Researcher: The target is a helix-hairpin-helix domain-containing protein from Actinomycetota.

Its sequence: MKKPKKSNQDLDISQAELDRYESLDREWREYGISAPARRALVDAKLYKVSDLRKISQSDLEDLHGMGKSAVARLKVLMNAKKIKFLP

The starting nanobody, numbered sequentially: QVQLQESGGGLVQPGGSLRLSCAASGLTFTFVVASWYRQAPGKERELVATTFGPDGITQYADSVKGRFTISRDNAKNTVSLQMNSLKPEDTAVYYCNLIRYYYSGSVEYWGQGTQVTVSS

This is the structural model for those sequences.
Amino acid sequence: MKKPKKSNQDLDISQAELDRYESLDREWREYGISAPARRALVDAKLYKVSDLRKISQSDLEDLHGMGKSAVARLKVLMNAKKIKFLP
Amino acid sequence: QVQLQESGGGLVQPGGSLRLSCAASGLTFTFVVASWYRQAPGKERELVATTFGPDGITQYADSVKGRFTISRDNAKNTVSLQMNSLKPEDTAVYYCNLIRYYYSGSVEYWGQGTQVTVSS
């Protein structure tokens, strides 16, 4: 088994912190949210699609690592699950 | 190694139906997003349909909504595209695309494509 390379996106994150993200971002991985966007969501304490009602759309878009394609997919998920952003 | 094999393409008359299948070997469908793309001669490759999540959420290009249905069978590691009410403008090479997501990144896989021709 090859060890993962610590490349550009790890930003000196320890293995313990990577394990924490892996334990918390499962739902986001199931829906195919990119790794930078998943880290942004976890850092904002958003772990499930239903948690998106706790944040406004503008605040979500301003999270570091949250790209336009990730926002677009999150909005598809929210529509399918009838979840609305915080006003 | 991961290999994707598309099948089910062919020649069909307008209004007809085809079912495409994509069989994956070397990959289980955990944390996998599956899509079909198509490319007509002289055109950019375009997304046709995507399925993602354990509850099977789908997304379709506007040009195929109501006519095409993407589905997947995680036990058989297959993704299918049911294409009904086919039109000449659906003529293209259709490609299976799978992306597996890891905690640190993702890996993308493509099939070799299957030709769909809709003509009188």

Modeller: All structures and binding outcomes here are computed predictions, not measurements.

Researcher: The first step makes D55S in the nanobody's CDR2 and Y102R in CDR3. What happens?

Modeller: Predicted binding is much weaker. Asp55 lies against the target's Tyr31, hydrogen bonds to it and forms a salt bridge with Lys81. Short, neutral serine only grazes Tyr31, and the binder's Pro54 loses that ring too. Arg102 keeps the backbone hydrogen bond to the target's Arg38. The damage seems to centre on 55, though the mutations are not separated. The starting sequence remains the working design.

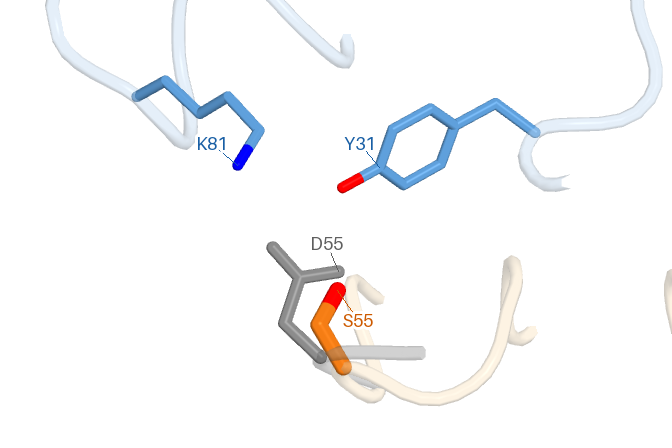
D55S beside target Tyr31 and Lys81, with the old side chain gray, the new one orange and target residues blue. The close-ups each come from a single predicted structure, whose polar contacts are dashed; the discussion ignores those that don't recur across predictions.

Researcher: What about D55K with Y102F?

Modeller: This pair is predicted to impair binding severely and is dropped. Lys55 finds no lasting contact, plausibly because it brings a positive charge toward the target's Lys81, and the binder's Pro54 leaves Glu30. Phe102 retains the bond to Arg38, as a backbone interaction needs no particular side chain.

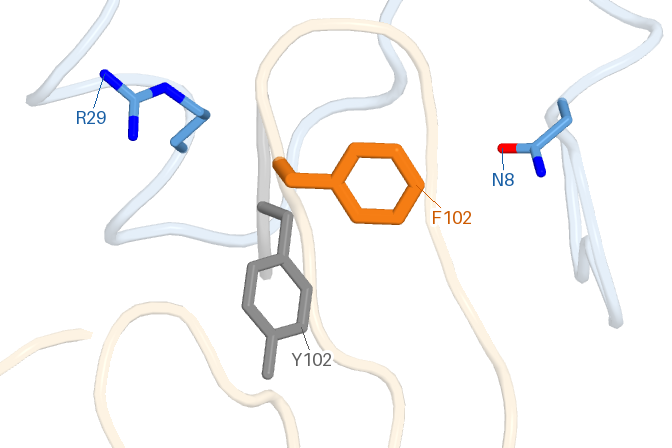
Y102F with target Asn8 and Arg29.

Researcher: And F31L in CDR1 with D55E?

Modeller: Predicted binding is far weaker, so neither stays. The binder's Phe31 rests on the target's helical Arg26, Arg29 and Glu30, while the smaller leucine misses Arg26. Glu55 preserves the charge and contacts of aspartate. A broad ring may cover those long target side chains better, but glutamate's extra length could also carry a cost.

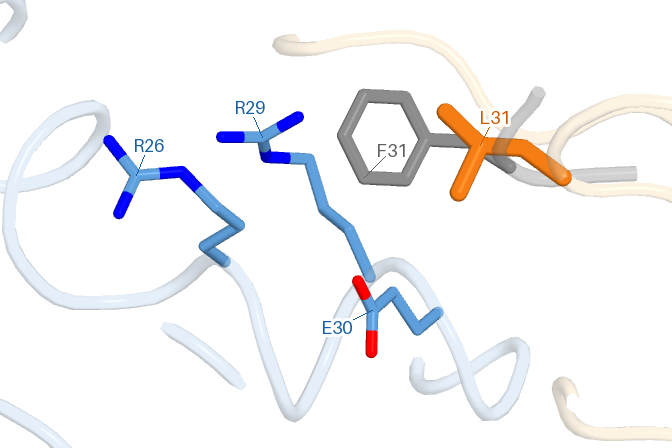
F31L with target Arg26, Arg29 and Glu30.

Researcher: Next comes I57F in CDR2 with G105W in CDR3.

Modeller: Binding is predicted to be much weaker, and the complex has no reliable arrangement. In the working design, which stands, Ile57 touches the target's Ala80 and Gly105 skims Ala35 and Arg38. Either new ring might crowd its site, but there are no trustworthy contacts to check.

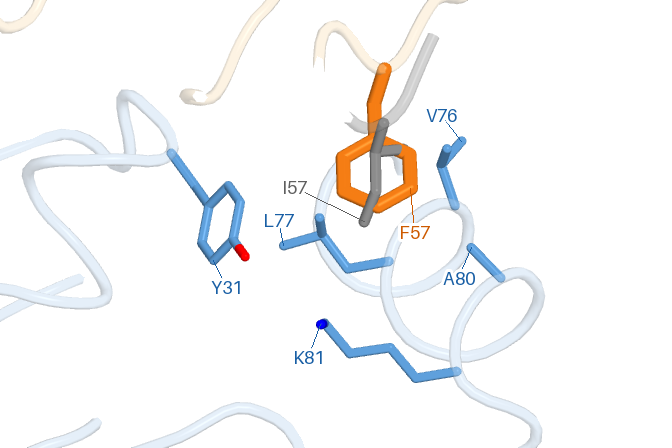
I57F with target Tyr31, Val76, Leu77, Ala80 and Lys81.

Researcher: How does G53Q in CDR2 fare with Y103N in CDR3?

Modeller: Predicted binding is stronger, and this becomes the working design. Asn103 gives up tyrosine's contact with the target's Leu18 but hydrogen bonds to Glu22 and Arg29, keeping the backbone bond to Arg38. Gln53 loses glycine's backbone bond to Glu30 and only brushes the target, and Pro54 also leaves Glu30. Elsewhere, the binder's Tyr101 gains hydrogen bonds to Arg29 and Arg73, and Ile57 reaches Lys81. An amide plausibly suits the charged surroundings of 103, though the credit belongs to the pair.

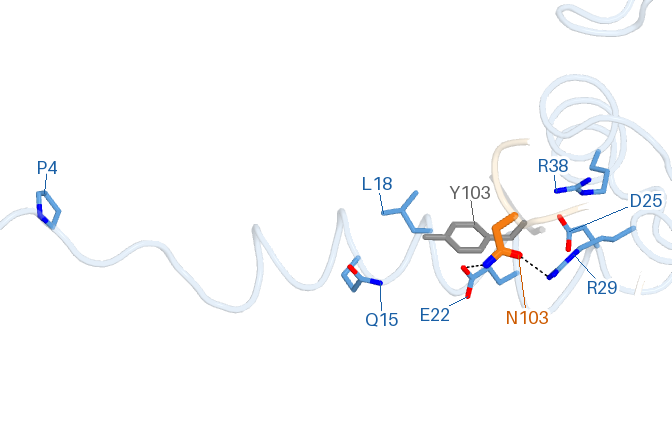
Y103N with target Leu18, Glu22, Arg29 and Arg38.

Researcher: From there, what do F31A and Y102F do?

Modeller: They are predicted to impair binding greatly, leaving the nanobody's placement uncertain, and are discarded. Alanine removes the ring that covers the target's Arg26, Arg29 and Glu30. That seems a larger loss than the hydroxyl of Tyr102, which bonds to Arg38 through its backbone, but both changes come together.

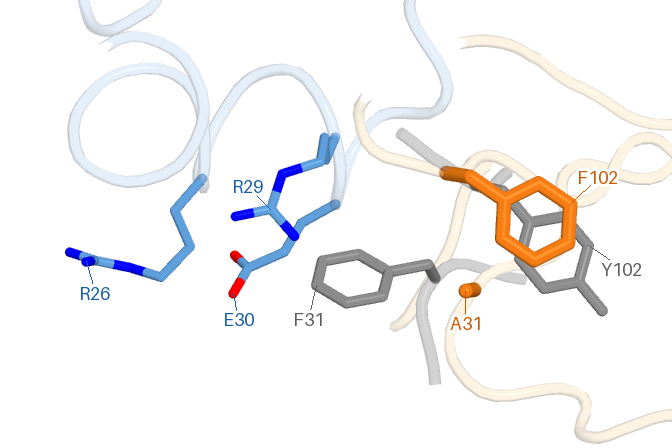
F31A and Y102F with target Arg26, Arg29 and Glu30.

Researcher: Now take F52Y in CDR2 with N103R.

Modeller: These are predicted to improve binding, and both enter the working design. Tyr52 keeps phenylalanine's contacts with the target's Tyr31, Arg73 and Leu77 and adds a hydrogen bond to Arg73. Arg103 gives up the bond to Arg29 but forms salt bridges with Asp19 and Glu22, hydrogen bonds to Gln15 and lies against Leu18, still holding Arg38 by its backbone. A long side chain with a positive tip looks well matched to this acidic helix face, although either mutation could supply the gain.

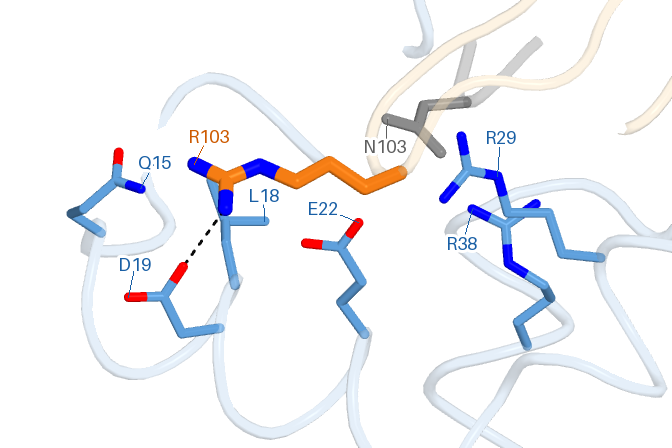
N103R with target Gln15, Leu18, Asp19, Glu22 and Arg38.

Researcher: What follows from Q53K and I57M, both in CDR2?

Modeller: Predicted binding is far weaker, with no dependable model of the complex, so both are dropped. Gln53 has only glancing contact with the target's Glu30 and Tyr31, while Ile57 sits against Leu77, Ala80 and Lys81. Flexible methionine may fit that helix less snugly than branched isoleucine, but the cause is unresolved.

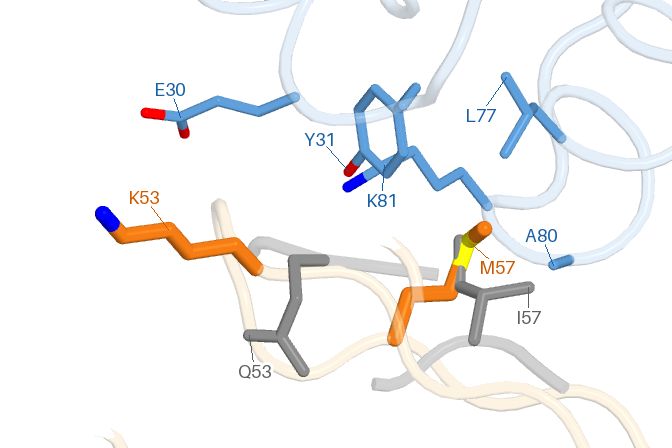
I57M and Q53K with target Glu30, Tyr31, Leu77, Ala80 and Lys81.

Researcher: And G105Q with V107L, further along CDR3?

Modeller: The prediction is much weaker binding and no settled docking position, so the working design stays. Gly105 merely skirts the target's Lys5, Asp10 and Ala35, and Val107 skirts Lys2 and Pro4. Such faint contacts do not explain the loss. The loop's shape may depend on glycine's flexibility.

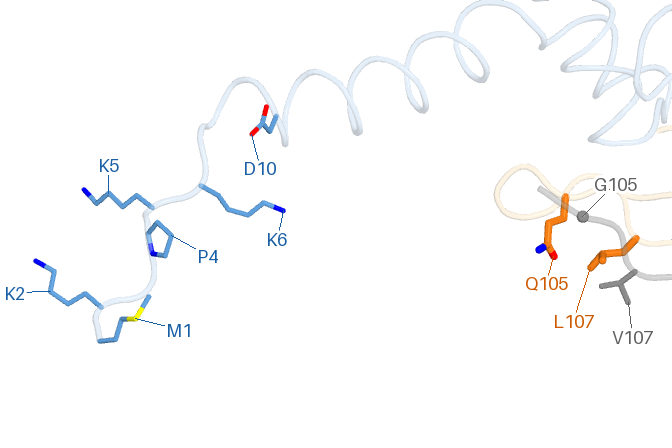
G105Q and V107L with target Lys2, Pro4, Lys5 and Asp10.

Researcher: Suppose we make V33T in CDR1 and P54D in CDR2.

Modeller: Predicted binding weakens sharply, and the pair is set aside. Thr33, like valine, hardly meets the target. Pro54 nestles against the target's Glu30 and Tyr31, whereas Asp54 holds no stable contact. The binder's Gln53 and Ile57 gain contacts with Tyr31, but Tyr52 loses its hydrogen bond to Arg73 and Asp55 its salt bridge to Lys81. Replacing rigid proline with an acid near Glu30 may rearrange the loop.

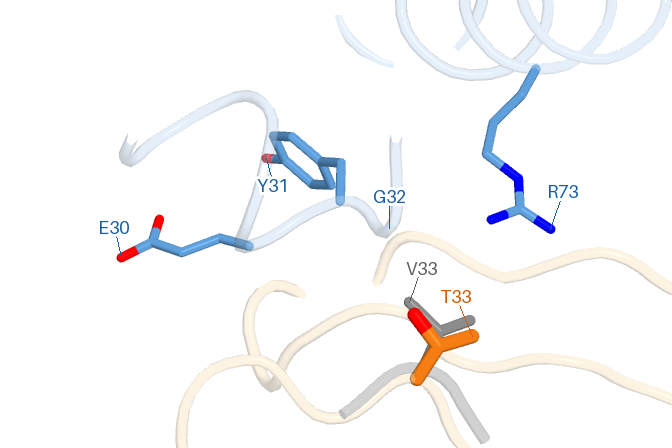
V33T with target Glu30, Tyr31, Gly32 and Arg73.

Researcher: What about Y101W and S106Y in CDR3?

Modeller: Binding is predicted to suffer badly, with no credible placement, so neither is kept. Tyr101 lies on the target's loop at Gly32 and Ile33 and hydrogen bonds to Arg29, Arg73 and the Gly32 backbone. Tryptophan is larger and lacks the hydroxyl, which could disrupt that network. Tyr106 also adds bulk where serine only grazes the target's Pro4 and Lys5.

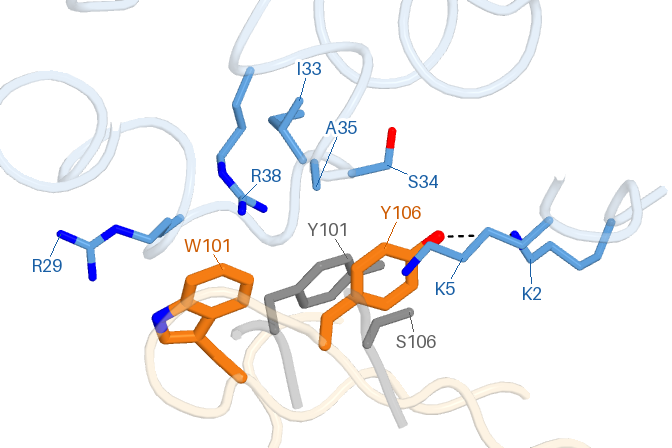
Y101W and S106Y with target Lys5, Arg29, Ile33 and Arg38.

Researcher: How do F31N and V107F compare with the working design?

Modeller: Their predicted binding is much weaker and the docking is unreliable, so they go. Small, polar asparagine probably cannot replace the ring over the target's Arg26, Arg29 and Glu30. Phe107 enlarges a residue close to the target's N-terminus and may share the blame.

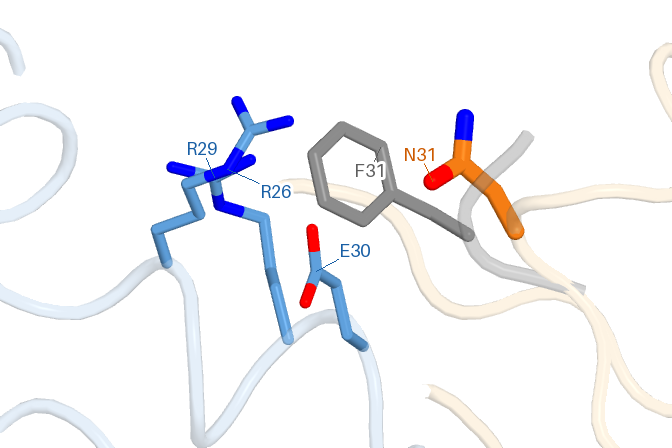
F31N with target Arg26, Arg29 and Glu30.

Researcher: And tryptophan at two sites, F31W and Y102W?

Modeller: This step is predicted to impair binding heavily, gives no trustworthy complex and is dropped. Both positions stay aromatic, so ring character alone appears insufficient. The larger indole may fit poorly over the target's Arg26, Arg29 and Glu30, or displace the backbone at 102 that bonds to Arg38.

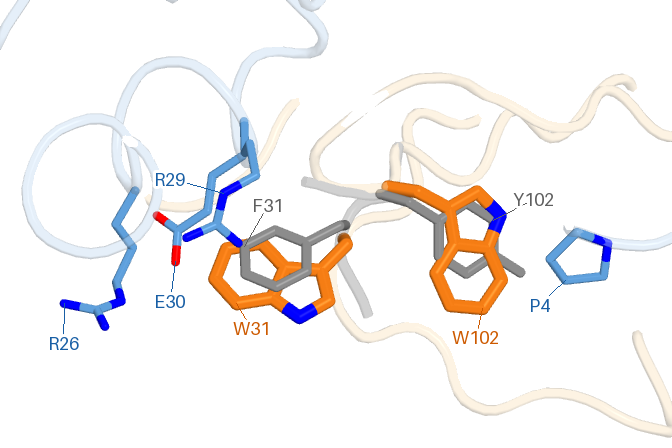
Y102W and F31W with target Pro4, Arg26, Arg29 and Glu30.

Researcher: Q53G and R103Y restore two starting residues. What is the result?

Modeller: Predicted binding is weaker, so Gln53 and Arg103 remain. Gly53 recovers its backbone bond to the target's Glu30. Tyr103 still touches Leu18 and Glu22, but loses the salt bridges and the bond to Gln15. The binder's Tyr52 and Tyr101 also lose hydrogen bonds, to Arg73 and Arg29 respectively. The recovered backbone bond apparently cannot make up for these losses.

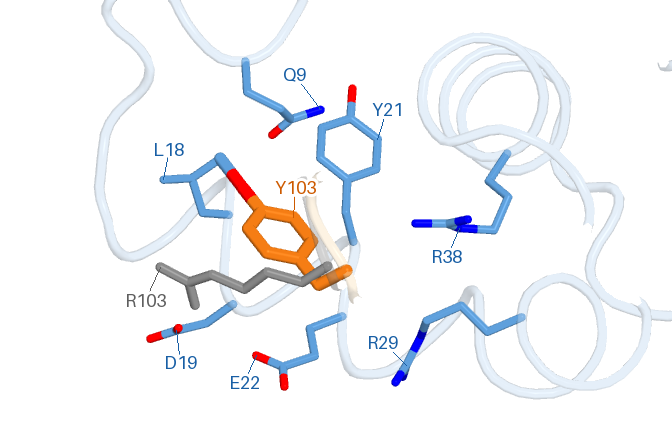
R103Y with target Leu18, Asp19, Glu22 and Arg38.

Researcher: What if those positions take Q53R and R103W?

Modeller: Much weaker binding is predicted, and the working design is unchanged. Arg53 gains a salt bridge with the target's Glu30, but Trp103 keeps only Leu18 and the backbone bond to Arg38. The binder's Asp55 no longer lies against Tyr31, and Tyr101 loses its bond to Arg29. A new charge pair in CDR2 does not seem to replace those on the acidic helix.

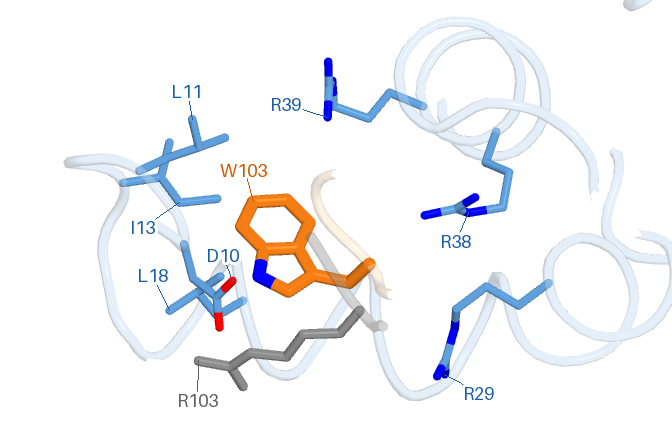
R103W with target Leu18, Arg29 and Arg38.

Researcher: And Y52F together with R103Y?

Modeller: Predicted binding falls steeply, so both are rejected. Phe52 keeps its ring contacts but cannot hydrogen bond to the target's Arg73. Tyr103 again lacks the links to Gln15 and Asp19 and the charge pairing with Glu22, and the binder's Tyr101 again loses its bond to Arg29. With the rings still in place, the polar interactions appear to matter.

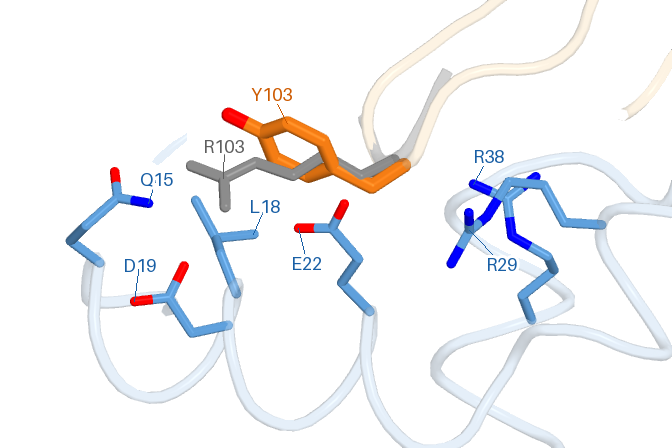
R103Y with target Gln15, Leu18, Asp19 and Glu22.

Researcher: What do F31Q and I57W give?

Modeller: They are predicted to weaken binding greatly, without a convincing bound arrangement, and are not kept. Glutamine removes the flat surface over the target's Arg26, Arg29 and Glu30, while tryptophan may be too bulky against Leu77, Ala80 and Lys81. Either could be responsible.

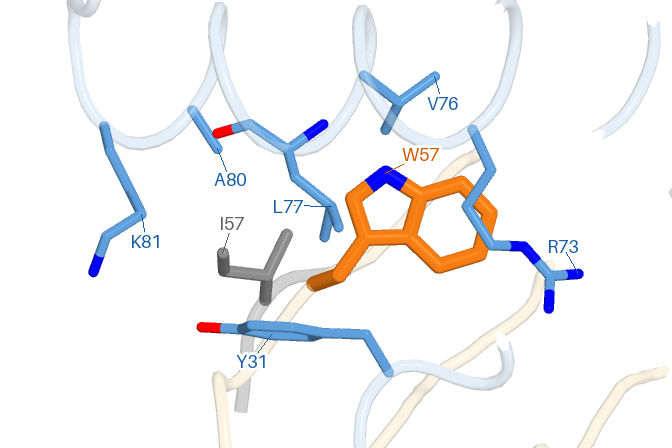
I57W, laid onto the earlier design's pose, with target Tyr31, Leu77, Ala80 and Lys81.

Researcher: And Y101D with R103Y?

Modeller: Predicted binding is far weaker, and the pair is dropped. Asp101 loses tyrosine's network with the target's Gly32, Ile33 and Arg73 and only brushes Arg29. The nanobody shifts, leaving Tyr103 against Glu22 and Arg29, hydrogen bonded to Glu22 but no longer to Arg38. The binder's Phe31 loses its whole patch. The other R103Y variants show no such shift, which suggests that Tyr101 helps position the binder.

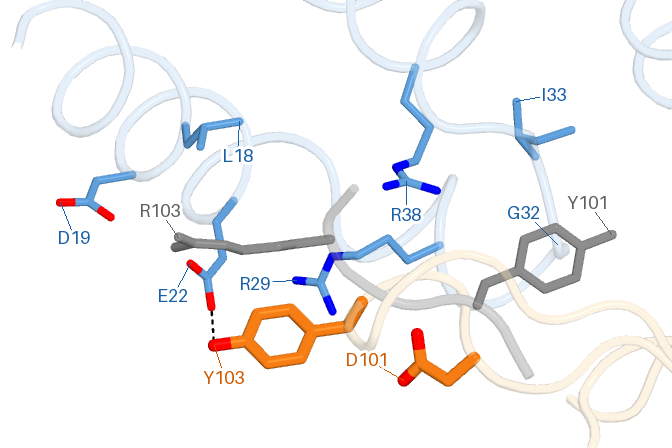
R103Y and Y101D with target Glu22, Arg29, Gly32, Ile33 and Arg38.

Researcher: Which design is best overall?

Modeller: The one carrying F52Y, G53Q and Y103R relative to the start. Its predicted binding is stronger than the starting nanobody's, and its interface is modelled with confidence.

Its sequence: QVQLQESGGGLVQPGGSLRLSCAASGLTFTFVVASWYRQAPGKERELVATTYQPDGITQYADSVKGRFTISRDNAKNTVSLQMNSLKPEDTAVYYCNLIRYYRSGSVEYWGQGTQVTVSS

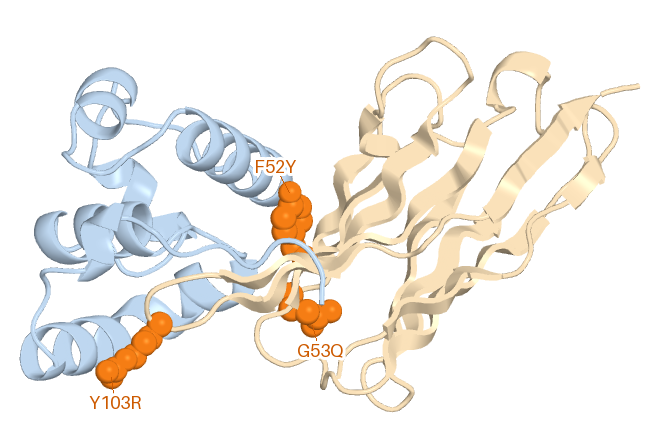
The final complex, with the target pale blue, the binder pale orange and side chains that differ from the start as orange spheres.

Researcher: So what does this target want from a binder?

Modeller: The predictions favor a long, positive side chain at binder position 103, reaching the target's Asp19 and Glu22 while lying along Leu18. They favor tyrosine at 52 and 101, where a ring can rest on the target and a hydroxyl can hydrogen bond, and phenylalanine at 31, over Arg26, Arg29 and Glu30. In CDR2 they favor proline at 54, aspartate at 55 for the target's Tyr31 and Lys81, and isoleucine at 57 against the helix bearing Leu77 and Ala80. The binder's backbone at 102 and 103 should stay within reach of Arg38. Gln53 is retained, but its own contribution is unclear.

The predictions argue against removing the charge at 55, trading Arg103 for an aromatic residue, replacing Phe31 or Tyr101, and adding bulk at 57 or 105 to 107. Every step changes two residues, so these preferences are inferred from paired mutations.